# Mutating an antibody Fv against a thermonuclease family protein

The target was a thermonuclease family protein from Rhodospirillales: MRRVALLLLVIALPARAESLSGPARVIGGDRLEVAGRTLRLAGIDAPEPGQRCTRDGREYSCGRIAATALMDLTAGVTVACEILGAGDPAPARCRLPDGYDLSEGMVYTGWALAFPREDNPLLAQETIARERRHGLWRGRFVPPWKWRQTRAQERR

The starting Fv, numbered sequentially along each chain, was: VH: EVQLVESGGGLVQPGGSLRLSCAASGFSINIHSMHWVRQAPGKGLEWVASISVSADLTYYADSVKGRFTISADTSKNTAYLQMNSLRAEDTAVYYCARNPYFINDLVVYALDYWGQGTLVTVSS VL: DIQMTQSPSSLSASVGDRVTITCRASQDIGDDLAWYQQKPGKAPKLLIYSATNLQSGVPSRFSGSRSGTDFTLTISSLQPEDFATYYCQQGYSDPPLWTFGQGTKVEIK

Folding the sequences together gives this model.
């Protein structure tokens, strides 16, 4: 169901829930394209595609593995997404056909963190992933939001 | 300001029971793990138990497993250590401490804030 | 179970001395090691986390290093307030059955 805002007069129409459904094209561990629209999975932050981490003293491509984890979750199924706000990528809550939340899945497997850090219901799943050393928690990593900040400040 | 305050220590006979409390302020115990660490007189530090409240996960040292129970009440922001079947070797100062997720954007498996400790003496 | 062997058990030093304390893990623990300072009658205080990172408010004369399973706490120039007992702690265990070294007492010479 799609809404079109009307504007020649400044009349703000109420935002309505918008849903998209279709196969997922995974862009990263927290980003996907569904029905031609680029979406960001709400409530999480995954390593960026170029991000590297360490495990047992060795570097590995944790950003690519996080993307693969989302590919595995969405392989061969229709993903249903509720759009939660404006933007490109737009924030969305996406689910598998059985109702399983993709954000929850990415946090539980340890390939994304709950974000923002305050009042986030996914912190319970993240705590499980941390205590069981799932995914990222088997090694060391810089939180993705901090990795982005550091790279934005560096020119070379 | 982060603060941890232990209470409930005292003198108890062998085989007795005692419940320790750890009142936290300045953070929510729901989003950190809480730990009990003890120190026998003149001895080193011994990790005892931990709780991750949001995940309902508890862990115990072998020396106390089956006798001690760690729990929490998030409405009071307080962790507890129920100690049953106490033995003379349980005599110690009991500290509560927290593990943060991060310090300066590094994942940390350490105890950054500690309470003052409460003394438990088990003797006949 | 991961054993942490600390050495020496005690040492005597003068103000201004360089002091080193070592901690050896019984297996590879990565950088999951912390150092604590404890003064008599007080709770332990975190000095170093993740092997080499200085906790906020800790003087820069303290430093940590790692070589394989050997970890070192260094005090570059000992001060009067540094006479204390120091503990290492591994945070690698899963489930989190963390263990401490037995401690190193630093005394005034």
């Amino acid at each position: 169901m799609r809404r079109v805002a009307l504007l020649l007069l400044v009349i703000a129409l109420p935002a309505r829930a918008e849903s998209l459904s279709g196969p997922a094209r995974v862009i990263g561990g927290d980003r996907l394209e569904v029905a031609g629209r680029t979406l960001r999975l709400a409530g999480i932050d995954a390593p960026e595609p170029g991000q590297r981490c360490t495990r047992d003293g060795r570097e590995y491509s944790c950003g690519r593995i996080a993307a693969t984890a989302l590919m595995d979750l969405t392989a061969g199924v229709t993903v249903a997404c509720e759009i939660l706000g404006a933007g490109d990528p737009a924030p969305a809550r996406c689910r598998l056909p059985d109702g399983y939340d993709l954000s929850e899945g990415m946090v539980y497997t340890g390939w994304a963190l709950a974000f923002p850090r305050e009042d986030n219901p996914l912190l319970a799943q993240e705590t499980i992933a941390r205590e069981r050393r799932h995914g990222l928690w088997r090694g060391r990593f810089v939180p993705p939001w901090k990795w982005r900040q550091t790279r934005a400040q560096e020119r070379r | 300001e982060v603060q941890l305050v232990e209470s409930g220590g005292g003198l108890v006979q062998p085989g007795g029971s005692l419940r320790l409390s750890c009142a936290a302020s300045g953070f929510s115990i729901n989003i950190h793990s809480m730990h009990w660490v003890r120190q026998a007189p003149g001895k080193g530090l011994e990790w005892v138990a931990s709780i991750s409240v949001s995940a309902d996960l508890t862990y115990y040292a072998d020396s106390v497993k089956g006798r001690f129970t760690i729990s929490a009440d998030t409405s009071k922001n307080t962790a507890y250590l129920q100690m049953n079947s106490l033995r003379a070797e349980d005599t110690a100062v009991y500290y509560c401490a927290r593990n943060p997720y991060f310090i300066n954007d590094l994942v940390v498996y350490a105890l950054d804030y500690w309470g003052q400790g409460t003394l438990v003496t088990v003797s006949s | 179970d991961i054993q942490m062997t600390q050495s020496p058990s005690s040492l005597s030093a003068s103000v201004g001395d360089r002091v080193t304390i070592t901690c050896r893990a019984s297996q590879d623990i990565g950088d999951d090691l912390a150092w604590y300072q404890q003064k008599p009658g007080k709770a332990p205080k975190l000095l170093i986390y993740s092997a080499t990172n200085l906790q906020s408010g800790v003087p820069s004369r303290f430093s940590g290093s790692r070589s394989g399973t050997d970890f070192t706490l260094t005090i570059s120039s000992l001060q009067p307030e540094d006479f204390a007992t120091y503990y290492c702690q591994q945070g690698y265990s899963d489930p989190p059955l963390w263990t401490f070294g037995q401690g190193t007492k630093v005394e005034i010479k």

All structures and binding changes here were predicted by a computational model, and none was measured.

## VH P100→M

VH P100, in CDR-H3, only grazed target R130. Per the model, methionine probably impaired recognition of the target, and the starting design stayed. The mutant could not be placed reliably, so its contacts offered no explanation.

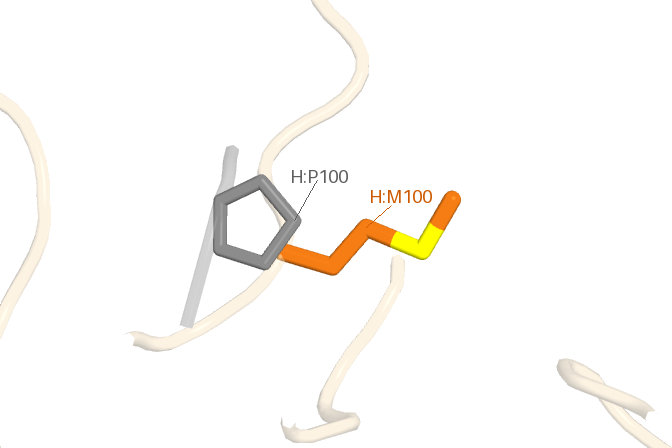
VH P100→M is overlaid on the earlier pose, old side chain gray and new orange, with no target residue (blue elsewhere) near enough to draw. Dashes in these pictures mark polar contacts in a single prediction; a bond that most other predictions lack is treated as absent in the text.

## VH Y109→Q

VH Y109, also in CDR-H3, lay against target R130. Predicted affinity with glutamine turned out lower, and the mutation was dropped. No dependable structure emerged, but an aromatic ring may support the arginine better than a flexible amide does.

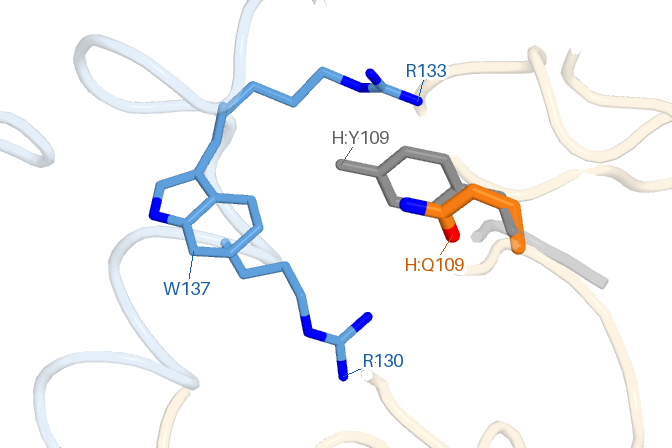
VH Y109→Q is shown with target R130, R133 and W137.

## VH V108→A, VL D32→Q and VL D94→Q

VH V108 made a backbone hydrogen bond to target R130, VL D32 had no lasting contact, and VL D94 rested on target R133. The combination was likely a setback for predicted binding and was discarded. With the pose uncertain, no single mutation could be blamed.

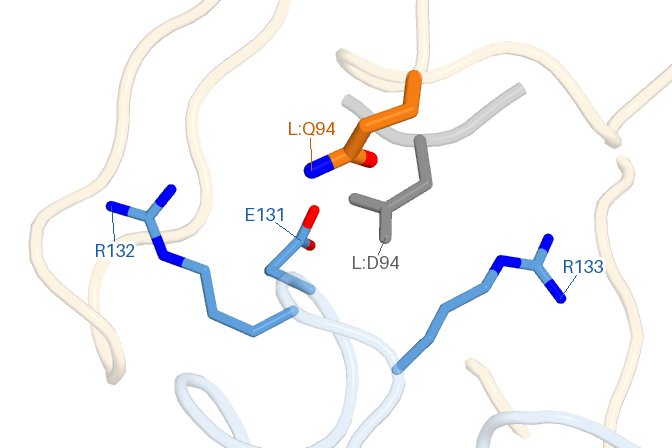
VL D94→Q is overlaid on the earlier pose beside target E131, R132 and R133.

## VH V107→P

VH V107, in CDR-H3, sat against target W137 and F141. Our model estimated that proline boosted binding, making this the best design so far.

Proline kept those aromatic partners and added target R140. VH F102 reached target F141, VH Y109 reached target R133, and VL S50 gained a backbone hydrogen bond to target R140, while CDR-H2 lost packing against target I128 and E131. Because proline restricts the backbone, it may have held the loop in a shape suited to the aromatic patch.

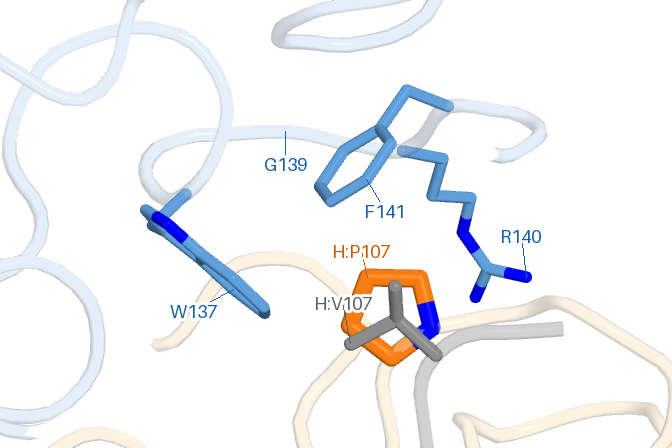
VH V107→P is shown with target W137, G139, R140 and F141.

## VL G30→E

VL G30, in CDR-L1, had no persistent target contact. From what the model said, glutamate likely had no effect on binding, and it was not adopted here. It lay near the like charge of target D56 and formed no salt bridge, so it apparently had little to offer.

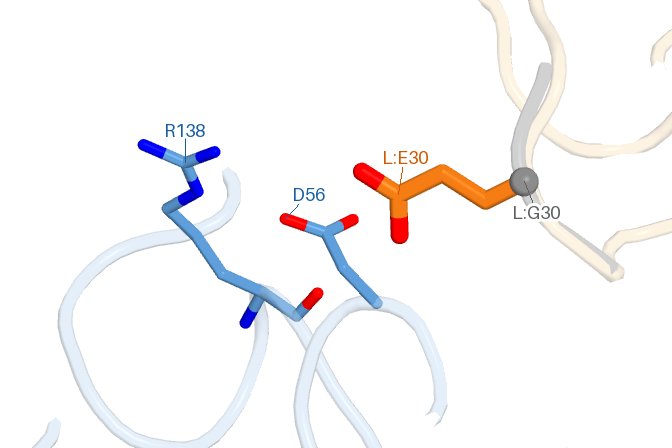
VL G30→E is shown with target D56 and R138.

## VH Y101→K

VH Y101, in CDR-H3, leaned on target R130. With lysine, predicted binding went down sharply, so tyrosine stayed. The new contacts were uncertain, but replacing a ring with a positive charge beside an arginine plausibly traded packing for repulsion.

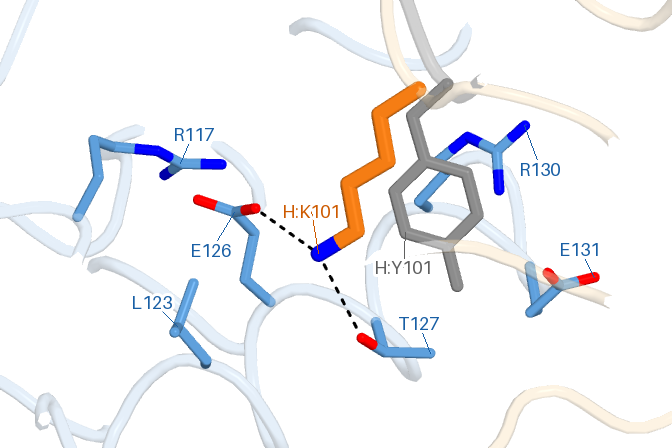
VH Y101→K is shown with target residues including E126, T127 and R130.

## VH Y109→F, VL D32→E and VL D94→N

VH Y109 contacted target R130 and R133, VL D32 now formed a salt bridge with target R133, and VL D94 brushed target E131 and R132. Per the model, these mutations probably impaired recognition severely, and none was kept. No trustworthy pose showed why. Each was chemically conservative, yet a hydroxyl, a charge or a single carbon of length can matter.

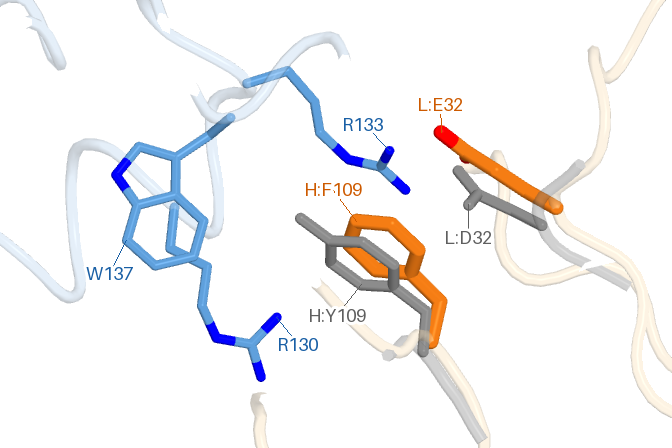
VH Y109→F and VL D32→E are overlaid on the earlier pose with target R130, R133 and W137.

## VH D105→W

VH D105, in CDR-H3, touched target P143 and K146. Computed affinity with tryptophan turned out far lower, and aspartate remained. The model could not settle on a pose. The bulky ring may have crowded the site while removing a charge complementary to the lysine.

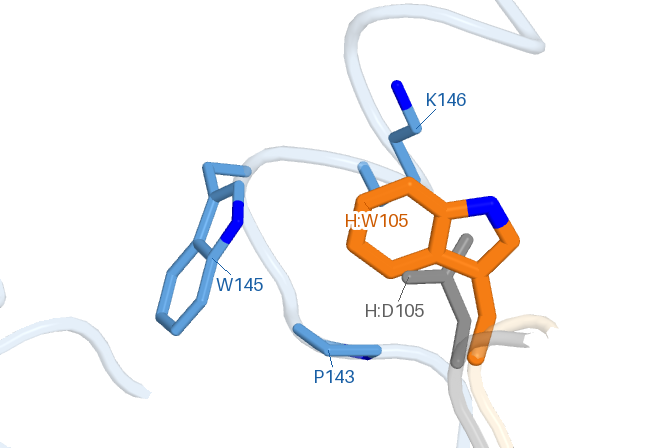
VH D105→W is shown with target P143, W145 and K146.

## VH N99→E and VL G91→S

VH N99, in CDR-H3, hydrogen-bonded to target R130, and VL G91, in CDR-L3, made a backbone hydrogen bond to target R133. The pair was likely a large improvement in predicted binding, and the mutant became the best design so far.

VH E99 formed a salt bridge with target R130, while VL S91 preserved the backbone bond. The new charge pairing was the more obvious explanation, but neither mutation was tested alone.

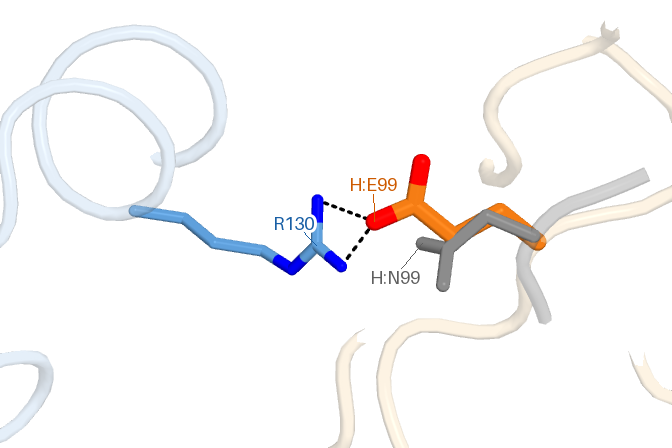
VH N99→E is shown with target R130.

## VH S54→W and VL Y92→D

VH S54, in CDR-H2, nestled against target L123 and hydrogen-bonded to its backbone and to target T127. VL Y92 skimmed target R133. Our model estimated that the pair greatly diminished binding, so both were dropped. The pose was unresolved. Tryptophan may not have fitted the small polar site, though losing the tyrosine could also have mattered.

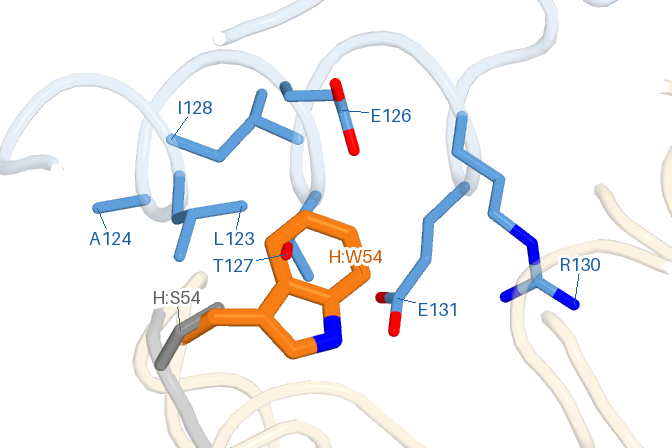
VH S54→W is overlaid on the earlier pose near target L123, A124, T127 and I128.

## VH L57→F, VH P100→W and VL N53→D

The old contacts were all faint: VH L57 with target I128 and E131, VH P100 with target R130, and VL N53 with target R140. From what the model said, the trio likely diminished binding greatly, and it was rejected. There were no reliable new contacts to interpret, although the earlier methionine mutant also suggested that VH P100 helped shape the loop.

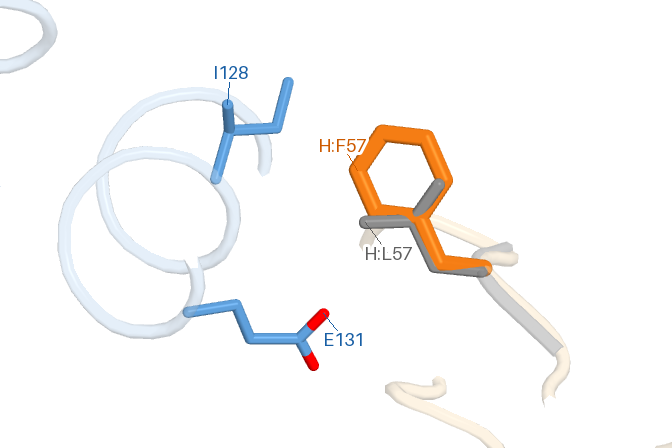
VH L57→F is overlaid on the earlier pose with target I128 and E131.

## VH H32→D, VH I103→L and VL G30→E

None of the old residues, in CDR-H1, CDR-H3 and CDR-L1 respectively, touched the target consistently. With these mutations, predicted binding went up, and all three entered the best design so far.

VH D32 and VH L103 still lacked steady contacts. VL E30 lay against target D56 but this time formed salt bridges with target R55 and R138. CDR-H2 regained packing on target I128 and E131, while VH S52 lost a hydrogen bond to target E131 and VH S54 lost packing on target L123. The bridges may have outweighed the repulsion, but VL G30→E had been neutral in an earlier background and could not take sole credit.

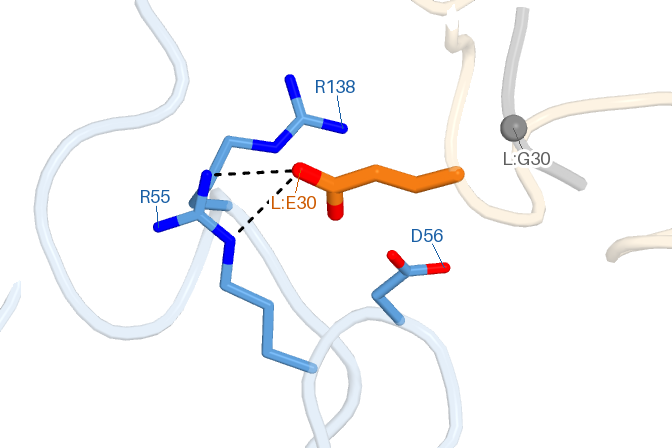
VL G30→E is shown with target R55, D56 and R138.

## VH P100→I, VH L106→V and VL D32→G

VH P100 made a backbone hydrogen bond to target R130, VH L106 lay on target F141, and VL D32 formed salt bridges with target R133, R138 and R140. Per the model, this mutant probably recognized the target far less well, and it was set aside. Its placement was unreliable. Glycine could not replace those bridges, a plausible cause, though the CDR-H3 mutations may have contributed.

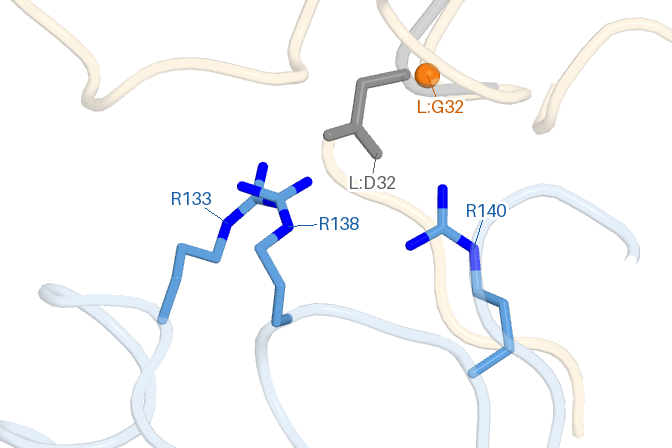
VL D32→G is overlaid on the earlier pose with target R133, R138 and R140.

## VH P107→V and VL E30→D

VH P107 contacted target W137, R140 and F141, while VL E30 bridged to target R55 and R138. Modelled affinity after both mutations turned out much lower, and neither was kept.

Valine touched the same residues as proline, so contacts did not explain its part. VL D30 lost the bridges and hydrogen-bonded to the backbone of target D56, still near that residue's negative charge. VL D31 also lost its salt bridge to target R140.

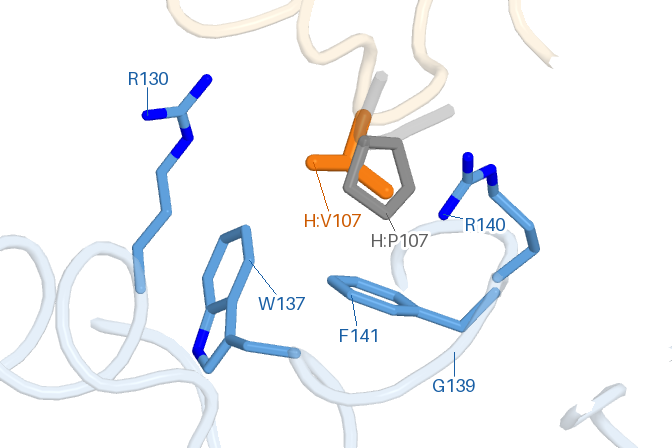
VH P107→V is shown with target residues including W137, R140 and F141.

## VL E30→D

Here VL E30, the partner of target R55 and R138, was shortened on its own. This was likely a setback for predicted binding, so glutamate stayed. The same VL contacts changed as in the double mutant, suggesting that aspartate was too short to reach the arginines. The double mutant's larger loss again pointed to a benefit from VH P107.

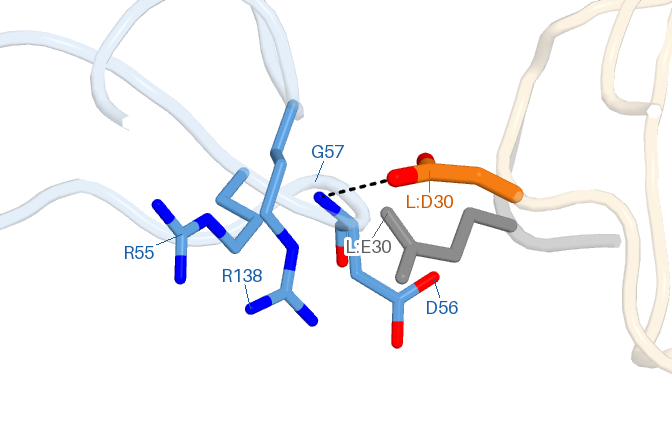
VL E30→D is shown with target R55, D56, G57 and R138.

## What this target wanted from a binder

The best design overall carried VH H32→D, N99→E, I103→L and V107→P with VL G30→E and G91→S. It had a confidently modelled interface and was predicted to bind far better than the start: VH: EVQLVESGGGLVQPGGSLRLSCAASGFSINIDSMHWVRQAPGKGLEWVASISVSADLTYYADSVKGRFTISADTSKNTAYLQMNSLRAEDTAVYYCAREPYFLNDLPVYALDYWGQGTLVTVSS VL: DIQMTQSPSSLSASVGDRVTITCRASQDIEDDLAWYQQKPGKAPKLLIYSATNLQSGVPSRFSGSRSGTDFTLTISSLQPEDFATYYCQQSYSDPPLWTFGQGTKVEIK

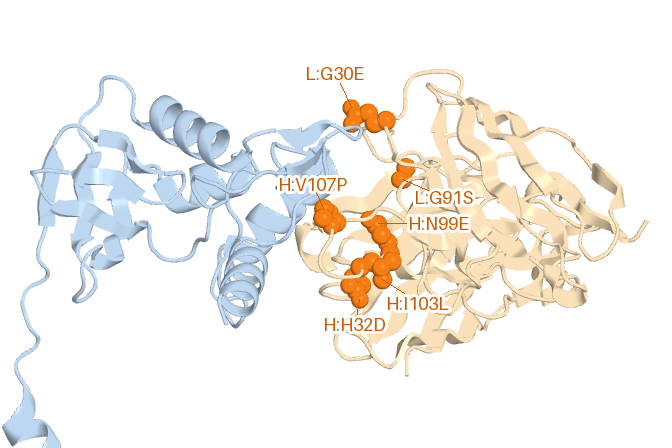
The final complex shows the target in pale blue, the binder in pale orange and the mutated side chains as orange spheres.

The predictions favored acids placed to meet the target's basic residues: VH E99 for target R130, VH D105 for target K146, VL E30 for target R55 and R138, and VL D32 for target R133, R138 and R140. They also favored the rings of VH Y101 and Y109 around target R130, proline at VH 107 against target W137 and F141, and retaining VH P100.

They disfavored lysine at VH 101, glutamine at VH 109, tryptophan at VH 105 and a shorter acid at VL 30. Bulk at VH 54 and replacement of VL D32 also looked risky, though that evidence came only from combined mutations.